# Substitutions in a minibinder against an Arm DNA-binding domain-containing protein

The target is an Arm DNA-binding domain-containing protein from an unclassified Mucilaginibacter, possibly a single domain of it.

Target sequence: MVTYRVLLDTRRPKSDGTYAVIIRTTFNRKSSTSNTGVWIQKEFWCDNKSNVISTHPNHKLLNKKITEVYLKVQKSVIELEAEEDFSFDGLKDQLDGSRKAQKISNSMSFNQYANQLVAEMFAINKAGNAIIYQTATNRLMGYTNKPVLKFTEINYTFLDGFRRQLIK

Starting binder sequence: EEEEEEEEEREEEQRIFPALLFLIIRFVKRILKEKKKKGDDNPDPNVFFKNLFQMVMKMLKEEFGDDGEEIIKMFKEEFKEFQ

All structures and binding effects below are computational predictions, with no experimental measurement behind them.

## Arginine in place of Glu62

The predicted effect of arginine in place of binder Glu62 is favorable, and this variant becomes the current lead. The starting design has no reliable binding mode, whereas Arg62, on the binder's second helix, hydrogen-bonds to target Tyr156 and forms a salt bridge with Asp160. Reversing the charge plausibly turns repulsion from that aspartate into attraction, despite the nearby positive charge of target Arg163.

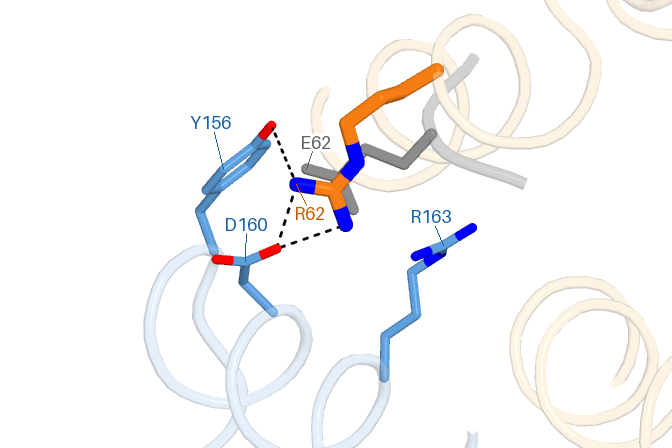
Arginine (orange) in place of Glu62 (gray) near target Tyr156, Asp160 and Arg163 (blue), with the old binder overlaid on the new pose. In every panel, a dashed line is a polar contact in that particular model; some don't hold up in repeat predictions, and the text doesn't count them.

## Glutamate in place of Met59

With glutamate in place of Met59, the binder's predicted binding is far worse than that of the current lead. Met59, on the second helix, rests against target Tyr156, Leu159 and Asp160, but the variant cannot be placed with confidence. A carboxylate is probably ill suited to a partly nonpolar patch beside an aspartate.

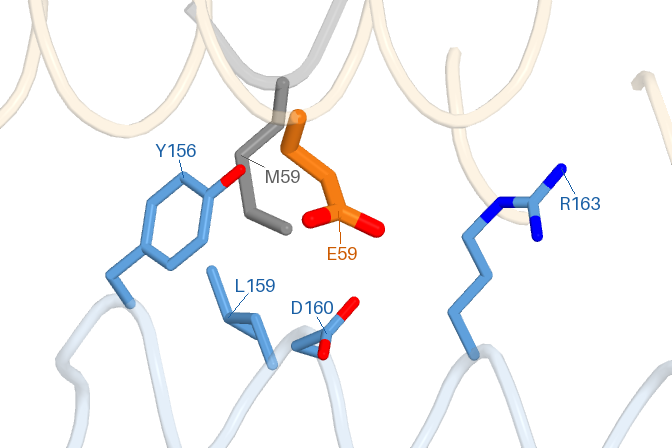
Glutamate in place of Met59, overlaid on the earlier pose, with target Tyr156, Leu159, Asp160 and Arg163.

## Arginine in place of Met59

If the binder takes arginine in place of Met59, its complex is expected to form far less readily. Again no dependable pose emerges, although arginine could in principle pair with target Asp160. Since both charges fare badly, methionine's nonpolar packing against target Tyr156 and Leu159 is likely what matters.

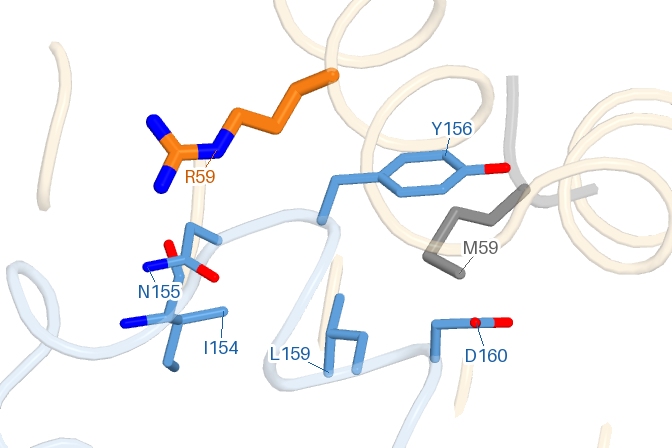
Arginine in place of Met59, overlaid on the earlier pose, with target Ile154, Asn155, Tyr156, Leu159 and Asp160.

## Isoleucine in place of Phe27

Carrying isoleucine in place of binder Phe27, the modelled complex appears far more stable, and this variant becomes the current lead. Phe27, on the first helix, lies against target Tyr113 and Phe151; Ile27 keeps both and also reaches Phe110 and Ala114. The binder shifts, bringing its Ile31 onto target Tyr113 and Phe151 and letting its Glu34 hydrogen-bond to Tyr113. The smaller, branched side chain may allow the helix to settle more closely among these aromatic rings.

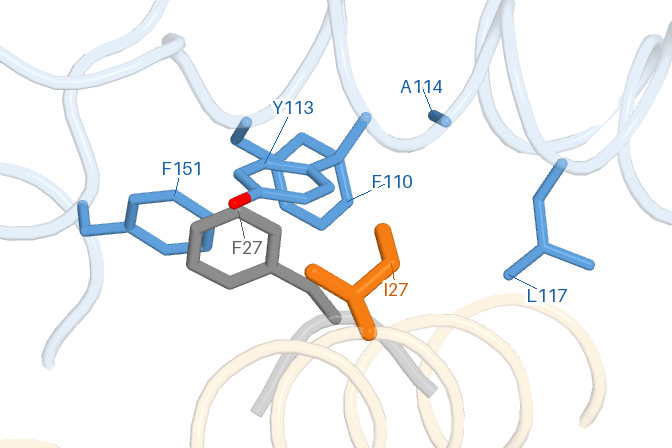
Isoleucine in place of Phe27, with the old binder overlaid on the new pose, among target Phe110, Tyr113, Ala114, Leu117 and Phe151.

## Substitutions at Phe22, Lys29, Asp40 and Pro45

The variant with lysine in place of Phe22, leucine in place of Lys29, and isoleucine in place of both Asp40 and Pro45 is predicted to bind more strongly. It becomes the current lead, with all four substitutions carried forward.

On the binder's first helix, Lys22 only grazes target Tyr133, which Phe22 packs against. Position 29 and loop position 40 make no lasting contact before or after. On the second helix, position 45 trades a faint touch on target Ile104 for one on Lys103. Binder Arg62 loses its salt bridge to target Asp160, and binder Glu63 loses its packing and salt bridge with target Arg163. These contacts do not explain the gain, and no single substitution can be credited.

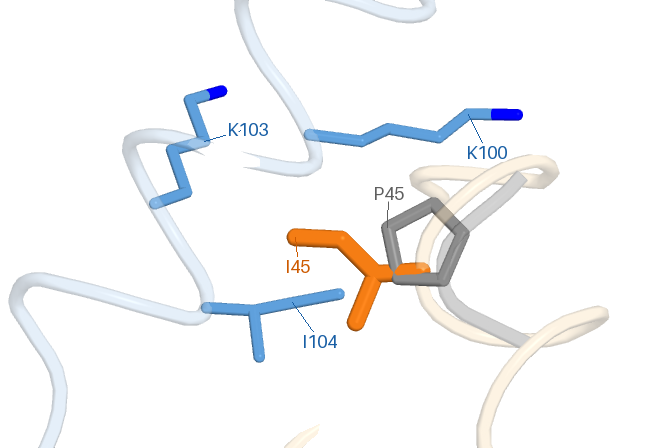
Isoleucine in place of Pro45, with target Lys100, Lys103 and Ile104.

## Glutamate in place of Leu20

Incorporating glutamate in place of binder Leu20 is predicted to reduce affinity sharply. Leu20, on the first helix, nestles against target Leu140 and Phe162, while the variant has no well-defined pose. Burying a polar, charged group against these hydrophobic residues is probably too costly.

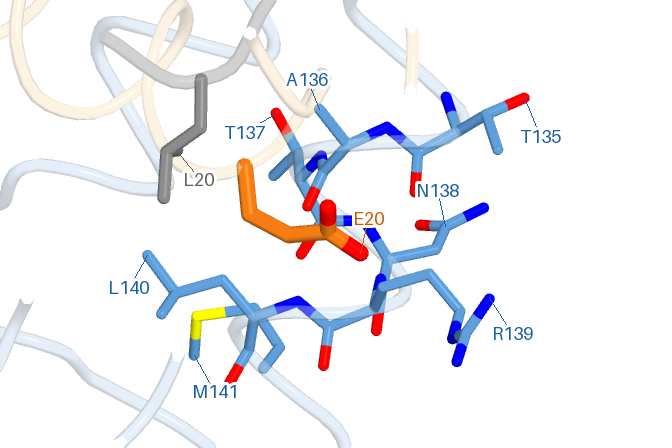
Glutamate in place of Leu20, overlaid on the earlier pose, with target Thr135 through Met141.

## Asparagine in place of Glu2

The computed effect of asparagine in place of binder Glu2 is roughly neutral, so the current lead stands. Neither residue makes sustained contact with the target from the start of the first helix, which likely explains why the charge is dispensable.

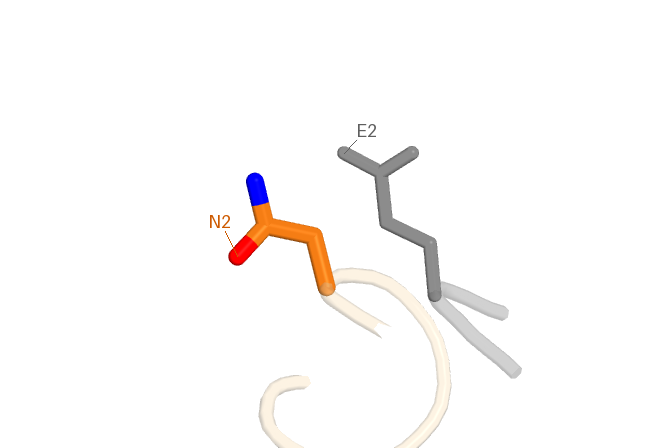
Asparagine in place of Glu2, with no target residue near enough to show.

## Substitutions at Leu23, Ile31, Ile45 and Met59

With methionine in place of Leu23, tyrosine in place of Ile31, glutamate in place of Ile45 and isoleucine in place of Met59, predicted binding is far worse than that of the current lead.

Binder Met23 keeps target Tyr133 but exchanges Phe110 and Leu117 for Ile132 and Ala136. Binder Tyr31 retains target Tyr113 and Phe151, Glu45 loses the light touch on target Lys103, and Ile59 holds target Tyr156 but not Leu159. The binder moves: its Leu20, Leu21 and Ile24 gain target Ala136, Leu159 and Leu140, respectively, while its Glu13 loses a salt bridge to target Arg139 and its Ile16 leaves Ala136 and Arg139. The new hydrophobic contacts apparently fail to compensate, though the responsible substitution cannot be identified.

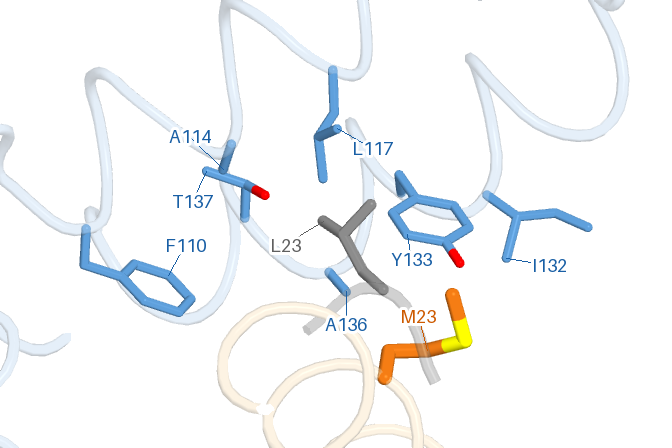
Methionine in place of Leu23, with target Phe110, Ala114, Leu117, Ile132, Tyr133, Ala136 and Thr137.

## Leucine in place of Gln14

If the binder takes leucine in place of Gln14, its complex is expected to form about as readily, and the current lead is unchanged. Neither side chain at this first-helix position engages the target steadily, so the added hydrophobic surface seems to go unused.

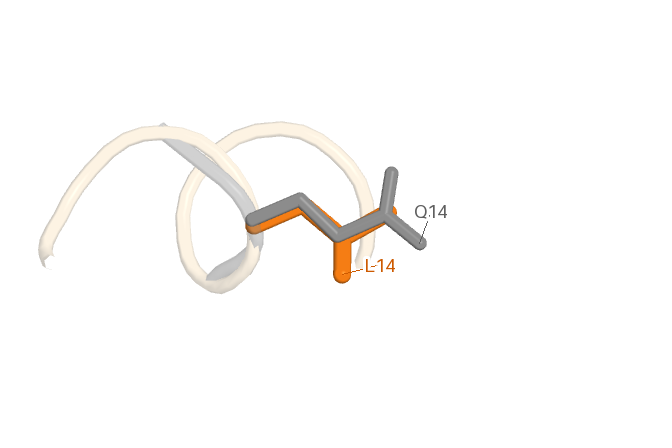
Leucine in place of Gln14, with the old binder overlaid on the new pose and no target residue in range.

## Glycine in place of Glu6

Carrying glycine in place of binder Glu6, the modelled complex appears about as stable as the current lead, which is retained. Position 6 has no persistent target contact in either design. Glycine generally weakens helices, but any such cost early in the first helix is not evident here.

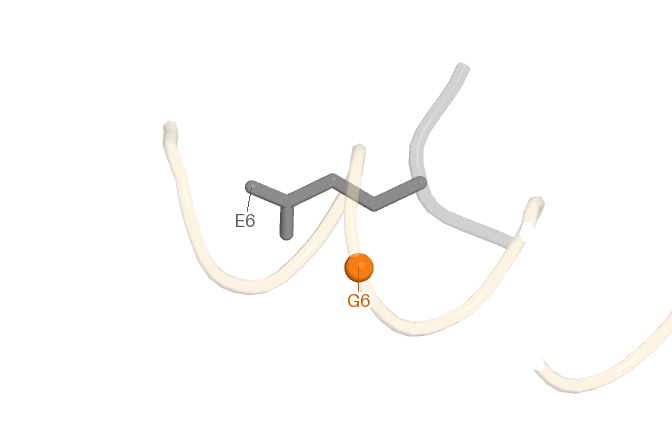
Glycine in place of Glu6, with the old binder overlaid on the new pose and no target residue close enough to draw.

## Substitutions at Glu13, Phe17, Leu20 and Phe48

The variant with isoleucine in place of Glu13, glutamine in place of Leu20, and tyrosine in place of both Phe17 and Phe48 is predicted to bind far less strongly. It adopts no convincing pose.

In the current lead, binder Glu13 forms a salt bridge with target Arg139. Binder Phe17 packs against target Leu159, Phe162 and Arg163, Leu20 against target Leu140 and Phe162, and Phe48 against target Ile104, Phe151 and Thr152. The variant removes the charge pair and adds polar groups at largely nonpolar sites. Gln20 is a plausible contributor, given the result with glutamate there, but its effect is not isolated.

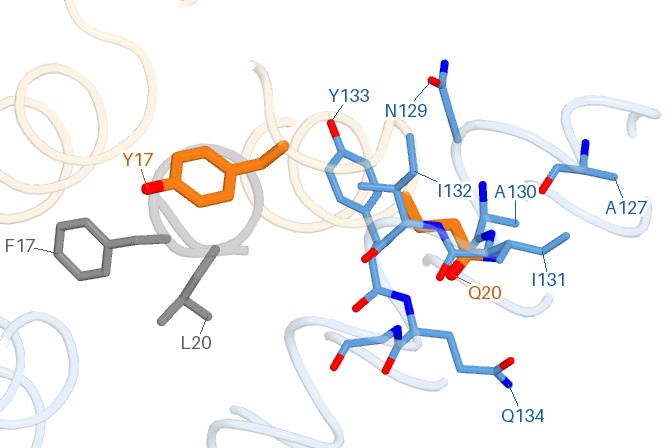
Tyrosine in place of Phe17 and glutamine in place of Leu20, overlaid on the earlier pose, with target Ala127 and Asn129 through Thr135.

## Leucine in place of Ile24

Incorporating leucine in place of binder Ile24 is predicted to leave affinity essentially unaltered, and the current lead is kept. This first-helix residue stays against target Phe110 while swapping Leu159 for Ile154, apparently an even trade of hydrophobic partners.

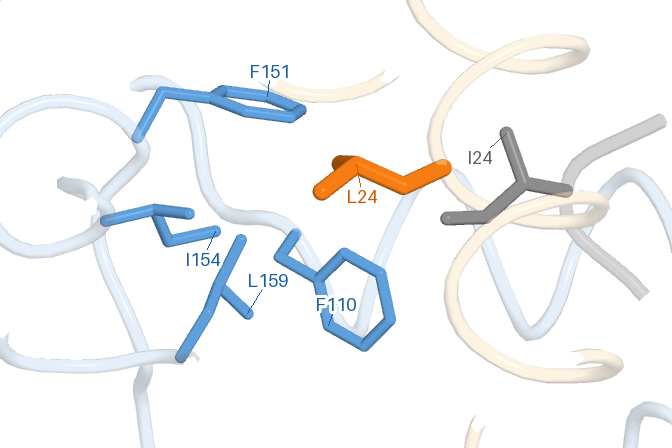
Leucine in place of Ile24, with target Phe110, Phe151, Ile154 and Leu159.

## Methionine in place of Leu52

The predicted effect of methionine in place of binder Leu52 is about neutral, and the substitution is not adopted. From the second helix, leucine only brushes target Phe151 and Ile154, whereas methionine packs against both. The cost of ordering a more flexible side chain may offset the closer fit.

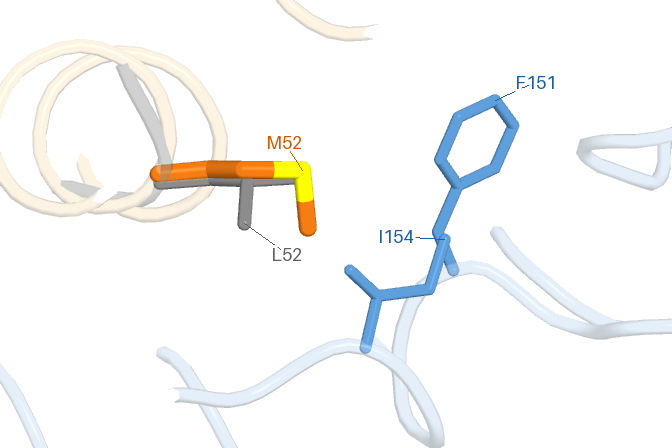
Methionine in place of Leu52, with the old binder overlaid on the new pose, beside target Phe151 and Ile154.

## Methionine in place of Arg26

With methionine in place of Arg26, the binder's computed binding is on par with that of the current lead, which stays. Arg26, on the first helix, both lies against and hydrogen-bonds to target Tyr133. Met26 gives up the hydrogen bond but adds target Leu117 and Met121, and binder Ala19 settles against target Ile132 and Tyr133. Nonpolar packing seems to balance the lost polar interaction.

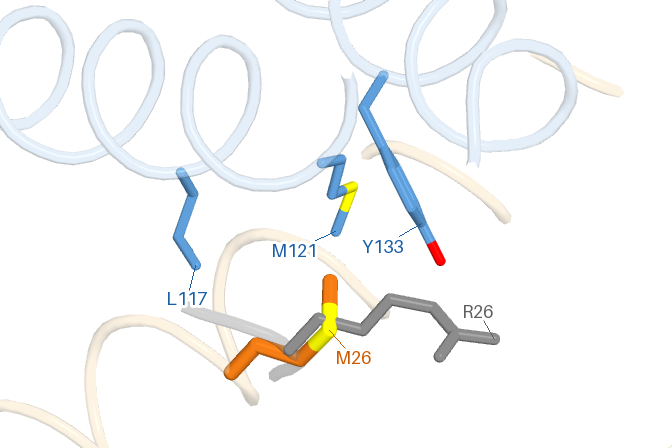
Methionine in place of Arg26, with target Leu117, Met121 and Tyr133.

## Substitutions at Ile16, Phe48, Phe49 and Glu63

If the binder takes threonine in place of Ile16, methionine in place of Phe48, valine in place of Phe49 and alanine in place of Glu63, its complex is expected to form far less readily.

Binder Thr16 keeps target Ala136, Arg139 and Leu166 but loses Phe162. Binder Met48 keeps target Phe151, trading Ile104 and Thr152 for Met108. Val49 no longer reaches target Phe151, and Ala63 drops a marginal contact with target Arg163. Elsewhere, binder Asn42, Ile45 and Leu52 gain target Ala101, Met108 and Phe151, respectively, while binder Leu23 and Ile24 lose target Leu117 and Phe110. Thinner hydrophobic packing on both helices is a likely cause, though no substitution can be singled out.

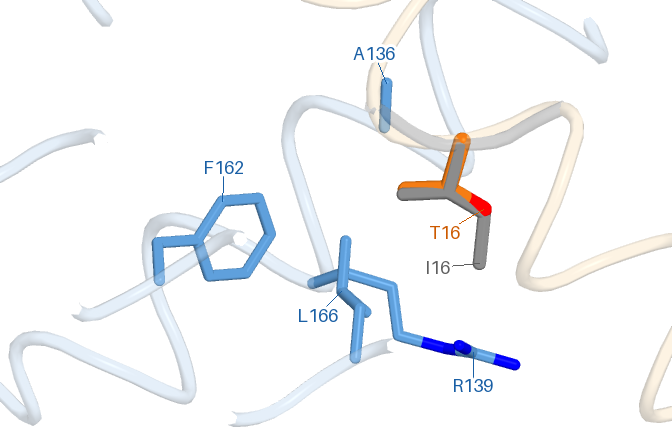
Threonine in place of Ile16, with target Ala136, Arg139, Phe162 and Leu166.

## Phenylalanine in place of Glu34

Carrying phenylalanine in place of binder Glu34, the modelled complex appears about as stable as the current lead, which is retained. The first-helix hydrogen bond to target Tyr113 gives way to packing against target Asp93 and Gln94, suggesting that this bond is replaceable.

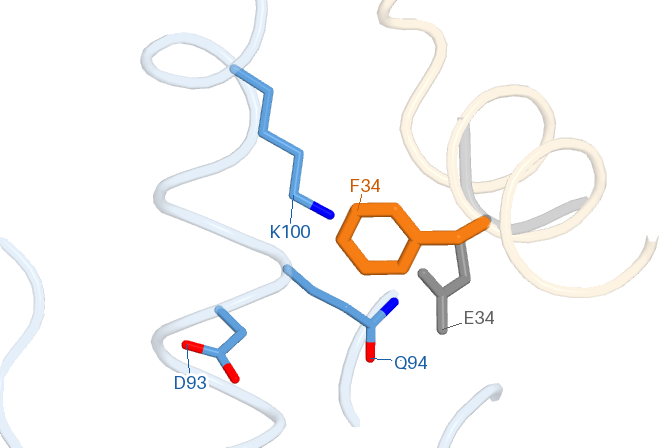
Phenylalanine in place of Glu34, with the old binder overlaid on the new pose, near target Asp93, Gln94 and Lys100.

## Valine in place of Ala19

The variant with valine in place of binder Ala19 is predicted to bind about as strongly as the current lead and is not adopted. Alanine, on the first helix, skims target Ile132, Tyr133 and Ala136, and valine meets them more fully. Valine's lower helix propensity may cancel that benefit.

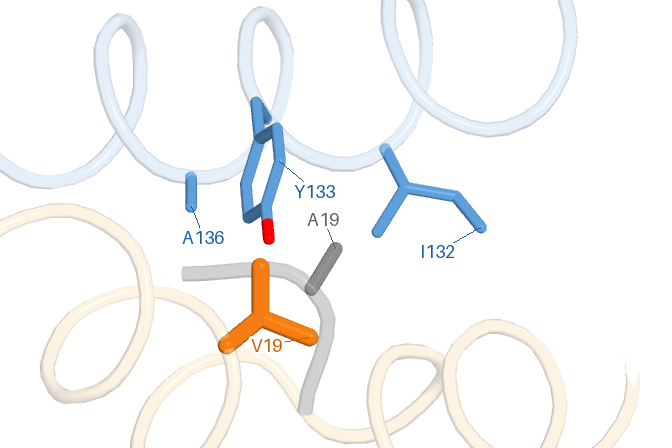
Valine in place of Ala19, with target Ile132, Tyr133 and Ala136.

## The final design and what the target favors

The best design overall carries Lys22, Ile27, Leu29, Ile40, Ile45 and Arg62. It has a confidently modelled interface and far better predicted binding than the starting design.

Final sequence: EEEEEEEEEREEEQRIFPALLKLIIRIVLRILKEKKKKGIDNPDINVFFKNLFQMVMKMLKREFGDDGEEIIKMFKEEFKEFQ

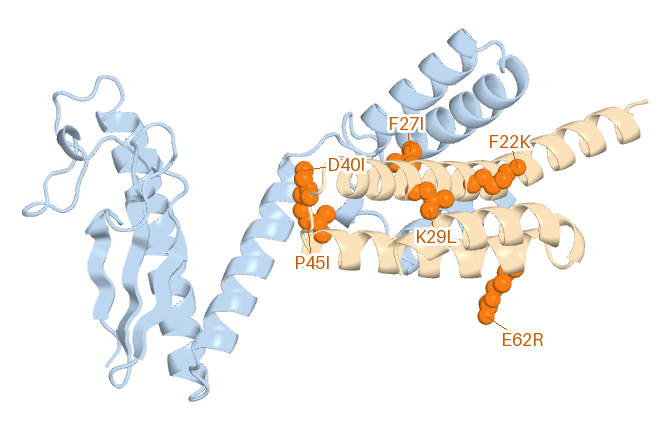
The final complex, with the target in pale blue, the binder in pale orange and side chains differing from the start as orange spheres.

The predictions favor a hydrophobic face spanning both binder helices. On the first, Ile16, Phe17 and Leu20 gather around target Phe162, while Leu23, Ile24, Ile27 and Ile31 cover the region of target Phe110, Tyr113 and Phe151. On the second, Phe48 and Phe49 meet target Phe151, and Met55 and Met59 meet target Tyr156 and Leu159. Single substitutions speak most clearly for isoleucine over phenylalanine at binder position 27, and for leucine at 20 and methionine at 59 over the charged residues tried. Position 24 accepts isoleucine or leucine.

Polar contacts border this face: binder Glu13, Arg30 and Asp44 pair with target Arg139, Glu120 and Lys100, respectively, and binder Arg26 and Glu34 hydrogen-bond to target Tyr133 and Tyr113. Each of those hydrogen bonds can be traded for packing at little predicted cost. Arginine is favored over glutamate at binder position 62, although its salt bridge does not persist.

The models argue against putting charge into the hydrophobic face or changing several of its residues together. They show no clear gain from fuller packing at binder positions 19 and 52, or from the substitutions tried off the interface at positions 2, 6 and 14.